Interviewer: What surface of the target does this minibinder cover? The target is a bacterial dihydrofolate reductase, and these are the sequences.

Target: MIGLIVARSKNNVIGKNGNIPWKIKGEQKQFRELTTGNVVIMGRKSYEEIGHPLPNRMNIVVSTTTEYQGDNLVSVKSLEDALLLAKGRDVYISGGYGLFKEALQIVDKMYITEVDLNIEDGDTFFPEFDINDFEVLIGETLGEEVKYTRTFYVRKNELSRFWI

Starting binder: MKVIQLFKQIFILIVKIVKEPPSNVKFLKSLLNYLLKQLRKEIDVEEAKKYFEKLKEKLREFFKKKGEELEKKAVDLADELFEEFKKNQ

In silico complex, binder last:
């Protein structure tokens, strides 16, 4: 199973200067719950912004320049190689832009947190994709100061067509 | 139309939940409960009963070639959802 996890603003911003430009209590809880015991695939820049491998999961870093190795940490040169290495496991692509753009062509499902903000000075955006390729399941709007909605995208296939 | 779409989404979630490890399904179950909440706004218990029977028929059909154990889990989850639907009316 190939999944993708991201939080984005109404104007499609996912980052500014290597930081998340909003503050949501418990924002990382869903990410941790989904990825613990599984595989996280991220780009070099995203990994370096975190600065260490995420605990209790396999970290695969896609990089053509820098190599990484350690406990639960390996680098590969392409998304294709990362997916081959993780064959038979649940994988979650966590960014950045370039990796998201490649992943959008192949993911089975996406966990997108829709943050109810417009971000004026964002420098990193989620790539455009054809929403009609997915069945979109919209959850409850939550949050106190910053409102957000957890949304689940499932790629249309025989399953979604089976129900008339 | 909204009811039919809600049941389509419930069907999709049930199929995903029964195939996933327990650690991966917490959000999917919370989403499923939210869909039940929306469903309660649209239909009553008697009408819901008819849709849940159709949901179970579709789940049995989907899993017929995929394993009796998964089929039972899916049908059992649908029954659990209907019991939850009834409790909060």
């Amino acid at each position: 199973m190939i999944g993708l996890i991201v939080a984005r603003s109404k104007n499609n911003v996912i980052g500014k200067n290597g930081n998340i430009p909003w503050k949501i209590k418990g924002e990382q809880k869903q990410f941790r719950e989904l990825t613990t015991g599984n595989v996280v695939i991220m780009g070099r820049k995203s990994y370096e912004e975190i600065g260490h491998p995420l605990p209790n999961r396999m970290n695969i870093v896609v990089s053509t320049t820098t190599e990484y190795q350690g406990d639960n940490l390996v680098s590969v040169k392409s998304l294709e190689d990362a997916l081959l290495l993780a064959k038979g496991r649940d994988v979650y692509i966590s960014g950045g832009y370039g990796l998201f753009k490649e992943a959008l062509q192949i993911v089975d499902k996406m966990y997108i947190t829709e943050v109810d903000l417009n971000i004026e000075d964002g420098d990193t955006f989620f790539p455009e994709f054809d929403i009609n390729d997915f069945e979109v399941l919209i959850g409850e709007t939550l949050g106190e100061e910053v409102k957000y909605t957890r949304t689940f995208y499932v790629r249309k296939n025989e399953l979604s067509r089976f129900w008339i | 139309m909204k009811v039919i779409q809600l049941f389509k989404q419930i069907f999709i979630l049930i199929v995903k939940i029964v195939k996933e490890p327990p650690s991966n399904v917490k959000f999917l179950k919370s989403l499923l409960n939210y869909l039940l909440k929306q469903l309660r706004k649209e239909i009553d218990v008697e009408e819901a009963k008819k849709y849940f029977e159709k949901l179970k028929e579709k789940l049995r059909e989907f899993f017929k070639k995929k394993g009796e154990e998964l089929e039972k889990k899916a049908v059992d989850l649908a029954d659990e959802l209907f019991e939850e639907f009834k409790k909060n009316q």

Designer: It covers a stretch of the target's sheet, including Leu137 and Phe152, and a neighbouring patch near the C-terminus formed by Leu159, Phe162 and Trp163. Charged residues such as Glu33, Asp90, Lys109 and Glu135 line the edges. Every structure and every change in binding discussed here is computed, and none is confirmed by measurement. Each mutant of the binder is compared with the parent, the best design up to that point.

Interviewer: Take L28V. The binder's Leu28, in helix 2, rests against the target's Phe152.

Designer: It comes out far behind in the prediction, with no reliable binding pose. Valine is shorter and less suited to a helix, so it may fail to reach the ring or unsettle helix 2.

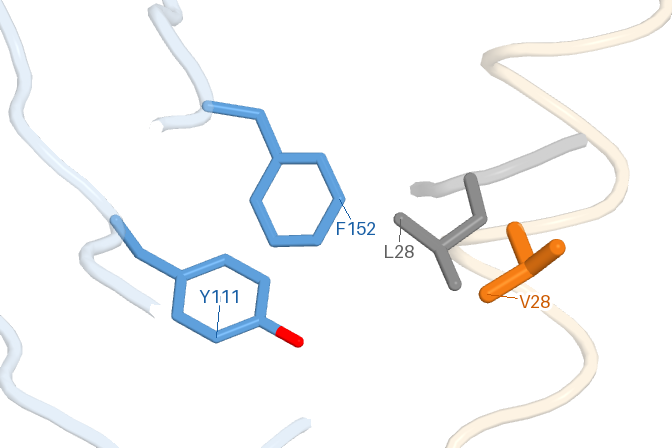
L28V beside target Tyr111 and Phe152, with the old side chain gray, the new one orange and target residues blue. Here and below, any dashes link polar atoms that lie close in one sampled model; only those that persist from model to model count as bonds in the text.

Interviewer: What about F11M+L28I+L31V+Y34K? Phe11 touches target Leu159, Phe162 and Trp163, Leu28 touches Phe152, Leu31 meets Leu137 and Phe152, and Tyr34 lies over Gly139 and Glu140.

Designer: The set is predicted to be very harmful, and no dependable complex emerges. Losing two aromatic rings and reshaping two leucines probably spoils the fit, though no single mutation can be blamed.

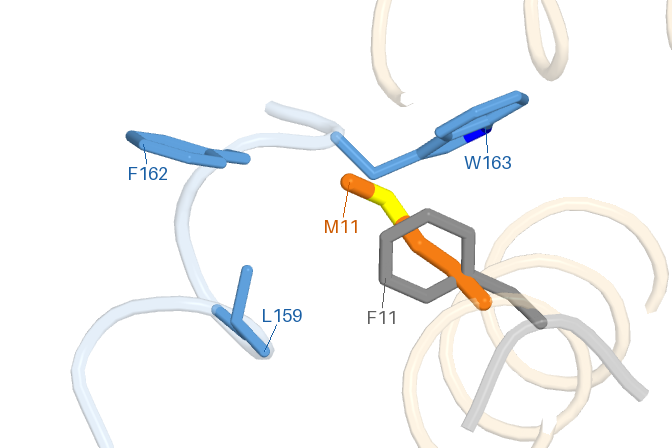
F11M with target Leu159, Phe162 and Trp163.

Interviewer: And Q9E? In helix 1, Gln9 hydrogen-bonds to the backbone of target Val136 and leans on Leu137.

Designer: That is expected to hurt badly, and the binder's placement becomes uncertain. Glutamate has nearly the same shape but brings a negative charge near the target's Glu135, so repulsion is a plausible cause.

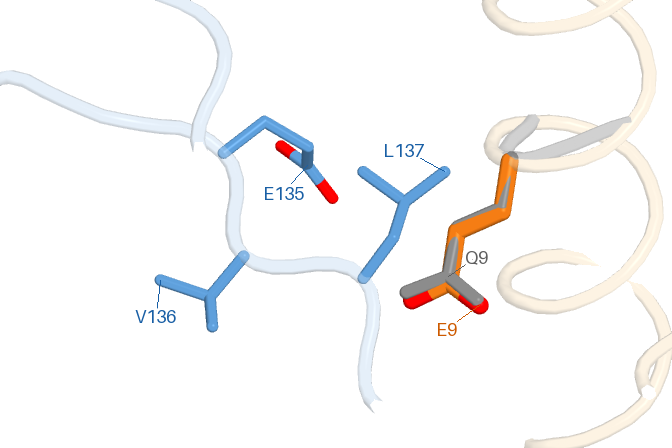
Q9E, overlaid on the parent's pose, with target Glu135, Val136 and Leu137.

Interviewer: How does Q5F+K8M+F11W+K58L fare? Gln5 hydrogen-bonds to target Glu135, while Lys8 forms a salt bridge with it and touches Ser160 and Trp163. Phe11 sits on the C-terminal patch, and Lys58 on Trp163.

Designer: It falls far behind in the prediction, without a trustworthy pose. The target's Glu135 loses both polar partners, which may be costly, but the bulkier tryptophan or the change at 58 could also contribute.

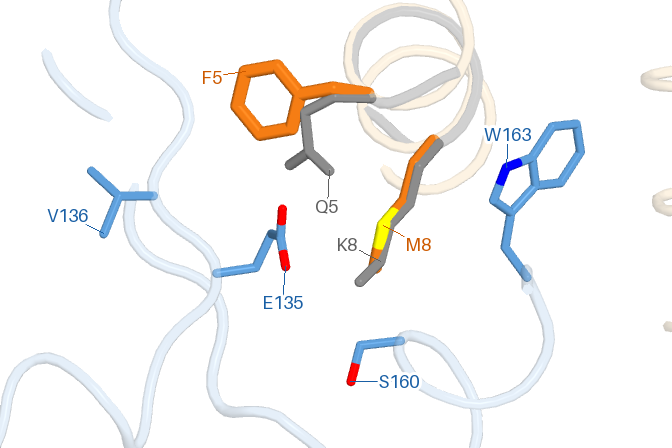
K8M and Q5F, overlaid on the parent's pose, with target Glu135, Val136, Ser160 and Trp163.

Interviewer: Consider F7W+S23D+L31I+E61D. Phe7 contacts target Trp163, Ser23 grazes Glu33, Leu31 meets Leu137 and Phe152, and Glu61 touches Phe162.

Designer: This one is predicted to be harmful, though less severely. Trp7 and Asp61 keep their positions' contacts, while Ile31 only brushes the sheet. The binder loses the Gln5 hydrogen bond and the salt bridge from Lys26 to target Glu33. Placing Asp23 near that glutamate may be unfavorable, but its effect isn't isolated.

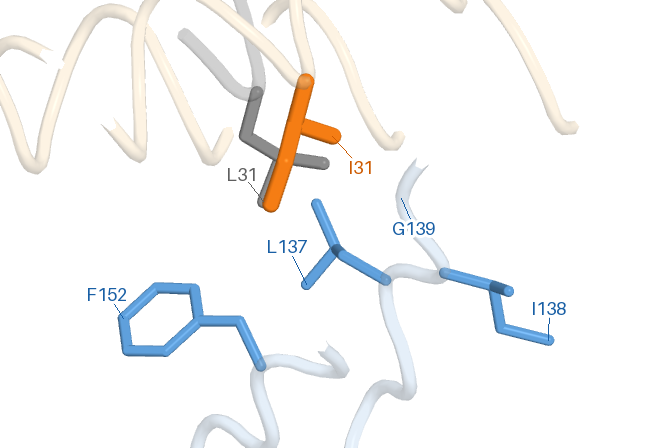
L31I with target Leu137, Ile138, Gly139 and Phe152.

Interviewer: What happens with N24K? Asn24, in helix 2, hydrogen-bonds to target Asn38 and Asp90.

Designer: It comes out ahead in the prediction and becomes the parent. Lys24 bonds instead to the backbone of target Glu33 and Thr36. A long, positive side chain probably suits the carbonyl oxygens exposed where that target helix ends. Elsewhere, binder Lys16 gains contact with Val154 and Phe27 with Thr151, while Leu31 slips off Phe152.

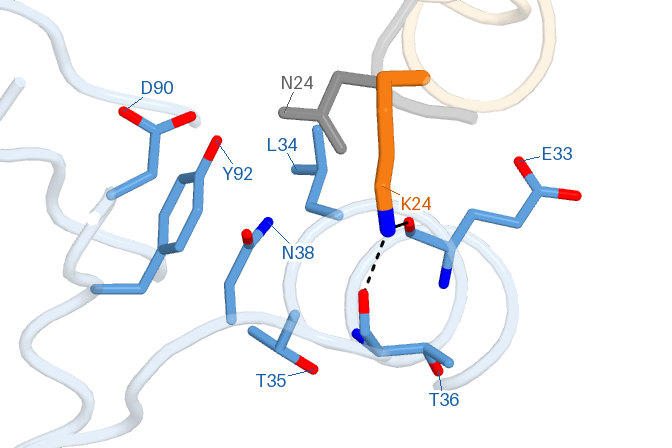
N24K with target Glu33, Thr36, Asn38 and Asp90.

Interviewer: And F62Y? In helix 3, Phe62 lies against target Leu159 and Phe162.

Designer: It is predicted to be harmless but no gain, so it isn't kept. Tyr62 touches the same two residues, suggesting that the ring does the work and the hydroxyl is tolerated.

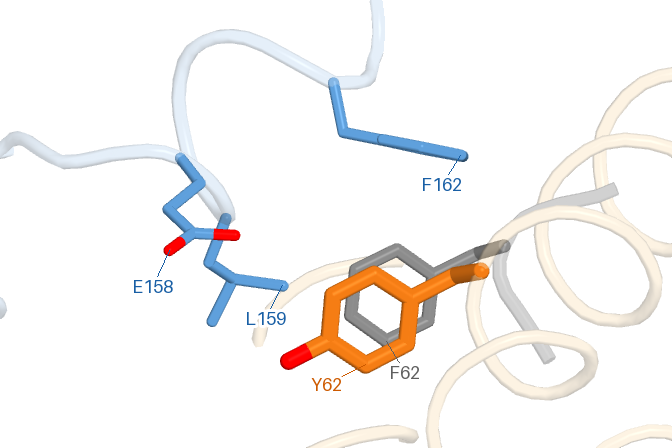
F62Y with target Glu158, Leu159 and Phe162.

Interviewer: What of I12L+Y34A+E61R+F62P? Ile12 contacts target Glu135 and Leu159, Tyr34 covers Gly139 and Glu140, Glu61 touches Phe162, and Phe62 meets Leu159 and Phe162.

Designer: Together they are expected to hurt greatly, and the model finds no convincing arrangement. Proline is a natural suspect, since it removes a ring and tends to break a helix, but the other mutations may share the blame.

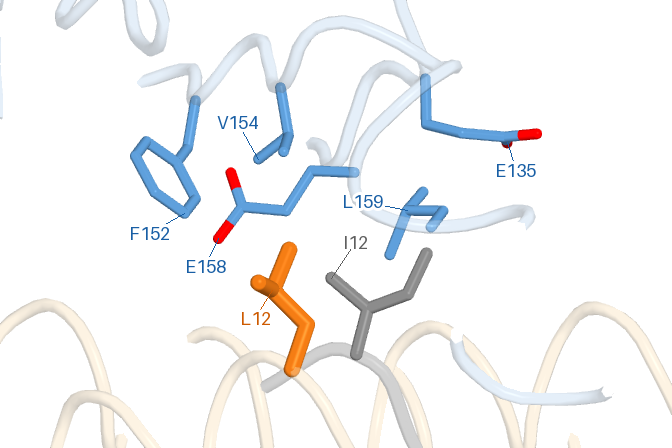
I12L with target Glu135, Phe152, Val154 and Leu159.

Interviewer: Then L35N. Leu35 is in helix 2 and has no lasting contact with the target.

Designer: The prediction puts it far behind. Asn35 makes no lasting contact either. Binder Lys37 gains a salt bridge to target Glu140 and Leu31 regains Phe152, but Leu13 leaves Phe152, Lys16 leaves Val154, and Lys24 loses its bond to Glu33. Leu35 may support the binder's own fold, which a small polar residue would do poorly.

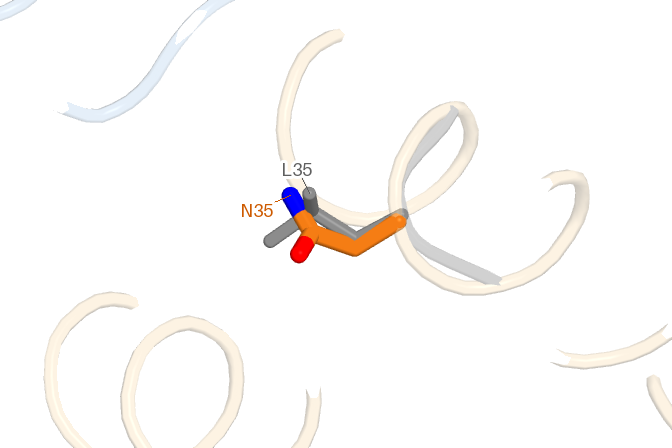
L35N, with no target residue near enough to be drawn.

Interviewer: How about I12R+L13K+F27H+E61D? Ile12 touches target Glu135 and Leu159, Leu13 touches Leu137 and Phe152, Phe27 nestles among Tyr111, Arg150, Thr151 and Phe152, and Glu61 meets Phe162.

Designer: The combination is predicted to be highly harmful, leaving no credible pose. Three hydrophobic side chains turn charged or polar, and burying them is probably expensive, though their separate costs are unknown.

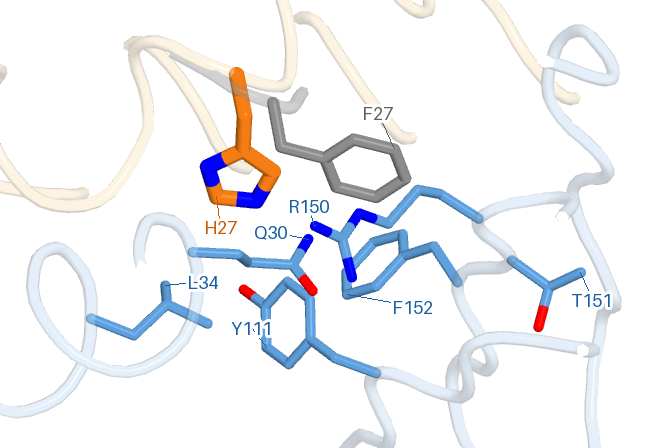
F27H, overlaid on the parent's pose, with target Tyr111, Arg150, Thr151 and Phe152.

Interviewer: And L31K alone? In this parent, Leu31 rests on target Leu137.

Designer: It is expected to hurt severely, with no well-defined complex. Lysine would likely bury its charge against a nonpolar part of the sheet that offers no close partner for it.

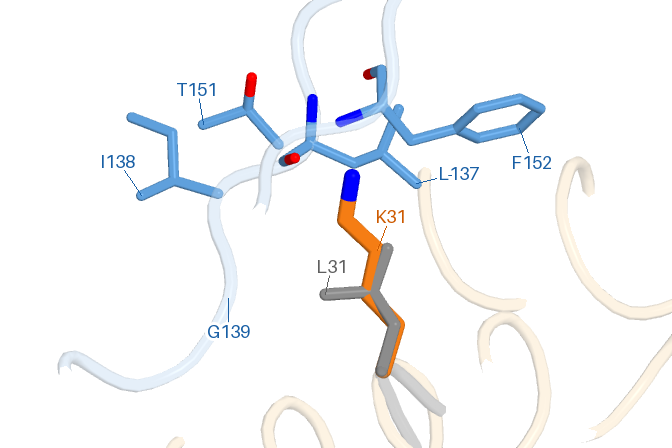
L31K, overlaid on the parent's pose, with target Leu137, Gly139, Thr151 and Phe152.

Interviewer: What does K8L do? Lys8 has its salt bridge to target Glu135 and lies along Ser160 and Trp163.

Designer: It comes out far behind in the prediction, again lacking a reliable pose. Leucine could cover the tryptophan but cannot pair with the glutamate. The earlier mutant carrying K8M also removed this charge, so both results point toward the salt bridge.

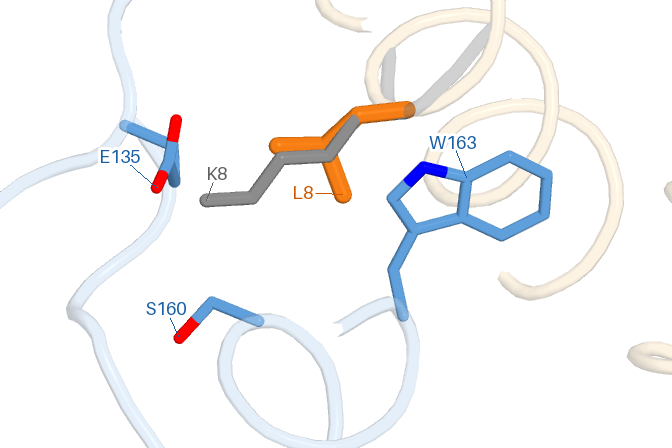
K8L, overlaid on the parent's pose, with target Glu135, Ser160 and Trp163.

Interviewer: And F7I, where Phe7 in helix 1 touches target Trp163?

Designer: The prediction has it level with the parent, which stays. Ile7 still meets Trp163, so an aromatic ring seems unnecessary here.

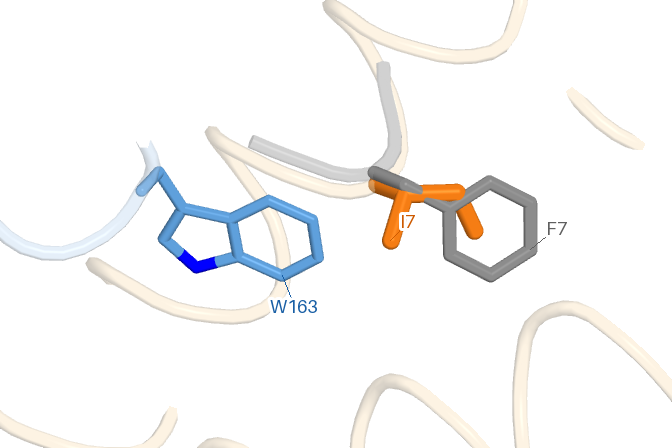
F7I with target Trp163.

Interviewer: What about L55I? Leu55 reaches that same tryptophan from helix 3.

Designer: It is predicted to be neutral and isn't carried forward. Ile55 keeps the contact, and binder Glu20 forms a salt bridge with target Lys109, to no evident benefit. Either hydrophobic shape appears to fit.

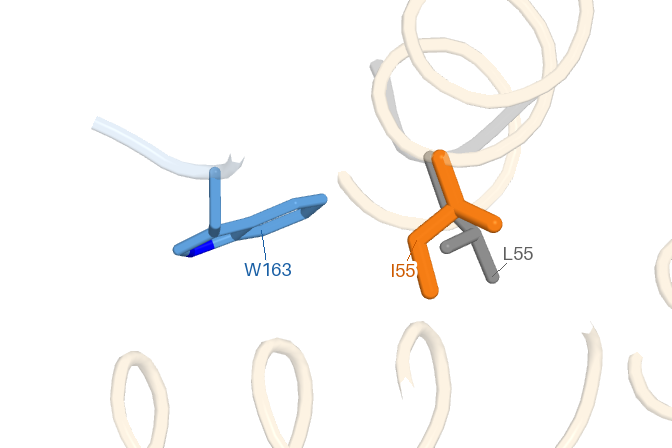
L55I with target Trp163.

Interviewer: Take K16H. Lys16, in helix 1, touches target Val154.

Designer: That is expected to help, and it joins N24K in the parent. His16 keeps Val154 and adds Phe152. A compact ring probably sits better on these hydrophobic residues, and dropping a positive charge near target Lys109 may also contribute.

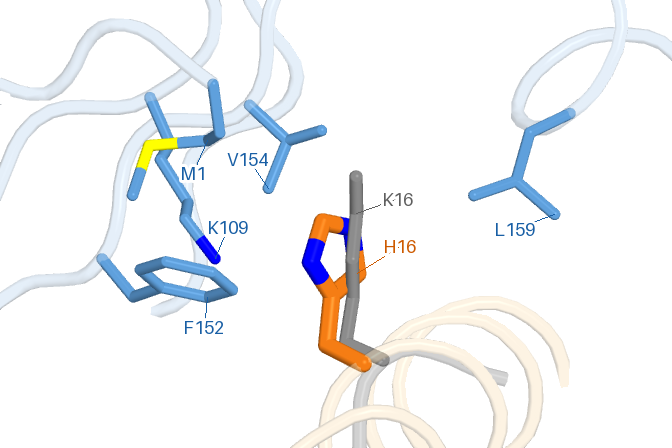
K16H with target Lys109, Phe152, Val154 and Leu159.

Interviewer: And F7M+Q9N+K26G+L31I? Phe7 touches target Trp163, Gln9 bonds to the Val136 backbone and meets Leu137, Lys26 now only grazes Glu33, and Leu31 rests on Leu137.

Designer: The group comes out ahead in the prediction and becomes the parent. Met7 keeps Trp163, Gly26 still grazes Glu33, and Asn9 keeps Leu137 without the hydrogen bond. That bond thus seems dispensable, which fits charge being the trouble with Q9E. Ile31 spreads over target Leu137, Gly139, Thr151 and Phe152. Binder Ile12 gains Leu137, Leu28 gains Tyr111, and His16 trades Val154 for a hydrogen bond to Lys109. Closer packing on the sheet may explain the gain, but no single mutation earns the credit, and L31I also appeared in a mutant that fell behind.

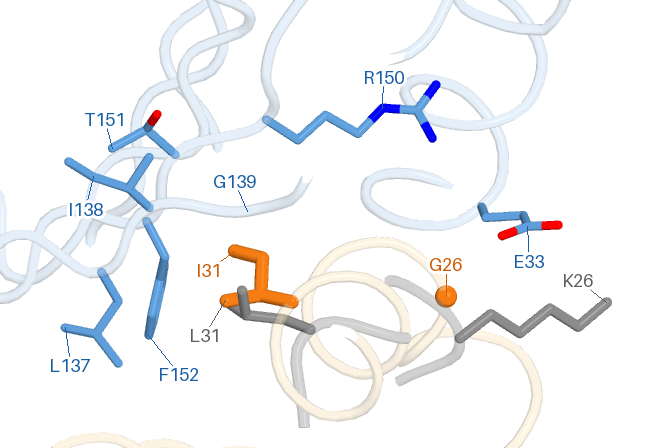
L31I and K26G with target Glu33, Leu137, Gly139, Thr151 and Phe152.

Interviewer: What about I4A? Ile4, in helix 1, only brushes target Trp163.

Designer: It is predicted to make no real difference, so the parent stands. Ala4 brushes the same ring, and the larger side chain probably adds little.

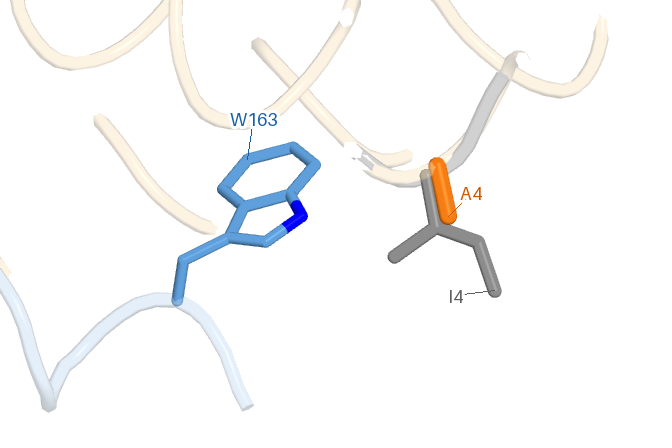
I4A with target Trp163.

Interviewer: Which design is best overall?

Designer: The one carrying F7M+Q9N+K16H+N24K+K26G+L31I. It comes out far ahead of the start in the prediction, with a confidently modelled interface.

Its sequence is: MKVIQLMKNIFILIVHIVKEPPSKVGFLKSILNYLLKQLRKEIDVEEAKKYFEKLKEKLREFFKKKGEELEKKAVDLADELFEEFKKNQ

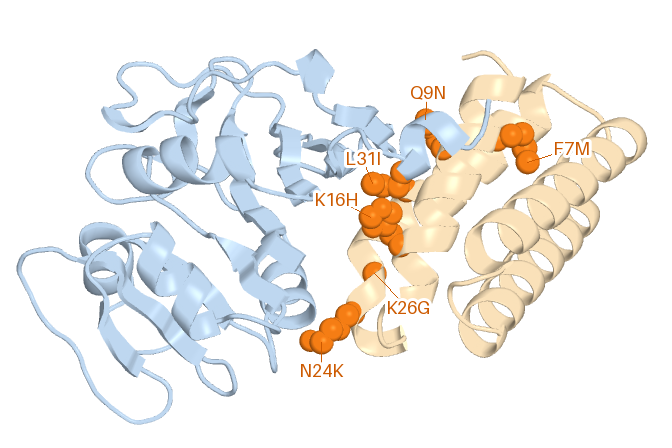
The whole final complex, with the target pale blue, the binder pale orange and side chains that differ from the start as orange spheres.

Interviewer: So what does this target want from a binder?

Designer: The predictions favor hydrophobic cover on two patches. On the sheet around target Leu137 and Phe152, that comes from binder Ile12, Leu13, Phe27, Leu28 and Ile31, with histidine preferred to lysine at 16. Target Leu159, Phe162 and Trp163 are covered by binder Phe11, Val15 and an aromatic ring at 62, while positions 7 and 55 accept more than one hydrophobic shape. Several of these roles rest only on contacts or grouped mutations.

At the edges, the predictions favor lysine at 8 to pair with target Glu135, lysine at 24 for the backbone of Glu33 and Thr36, and a neutral amide at 9. They argue against a negative charge at 9, a positive charge at 31, shortening Leu28, removing the charge at 8, and putting a small polar residue at 35, even though that position has no steady contact with the target.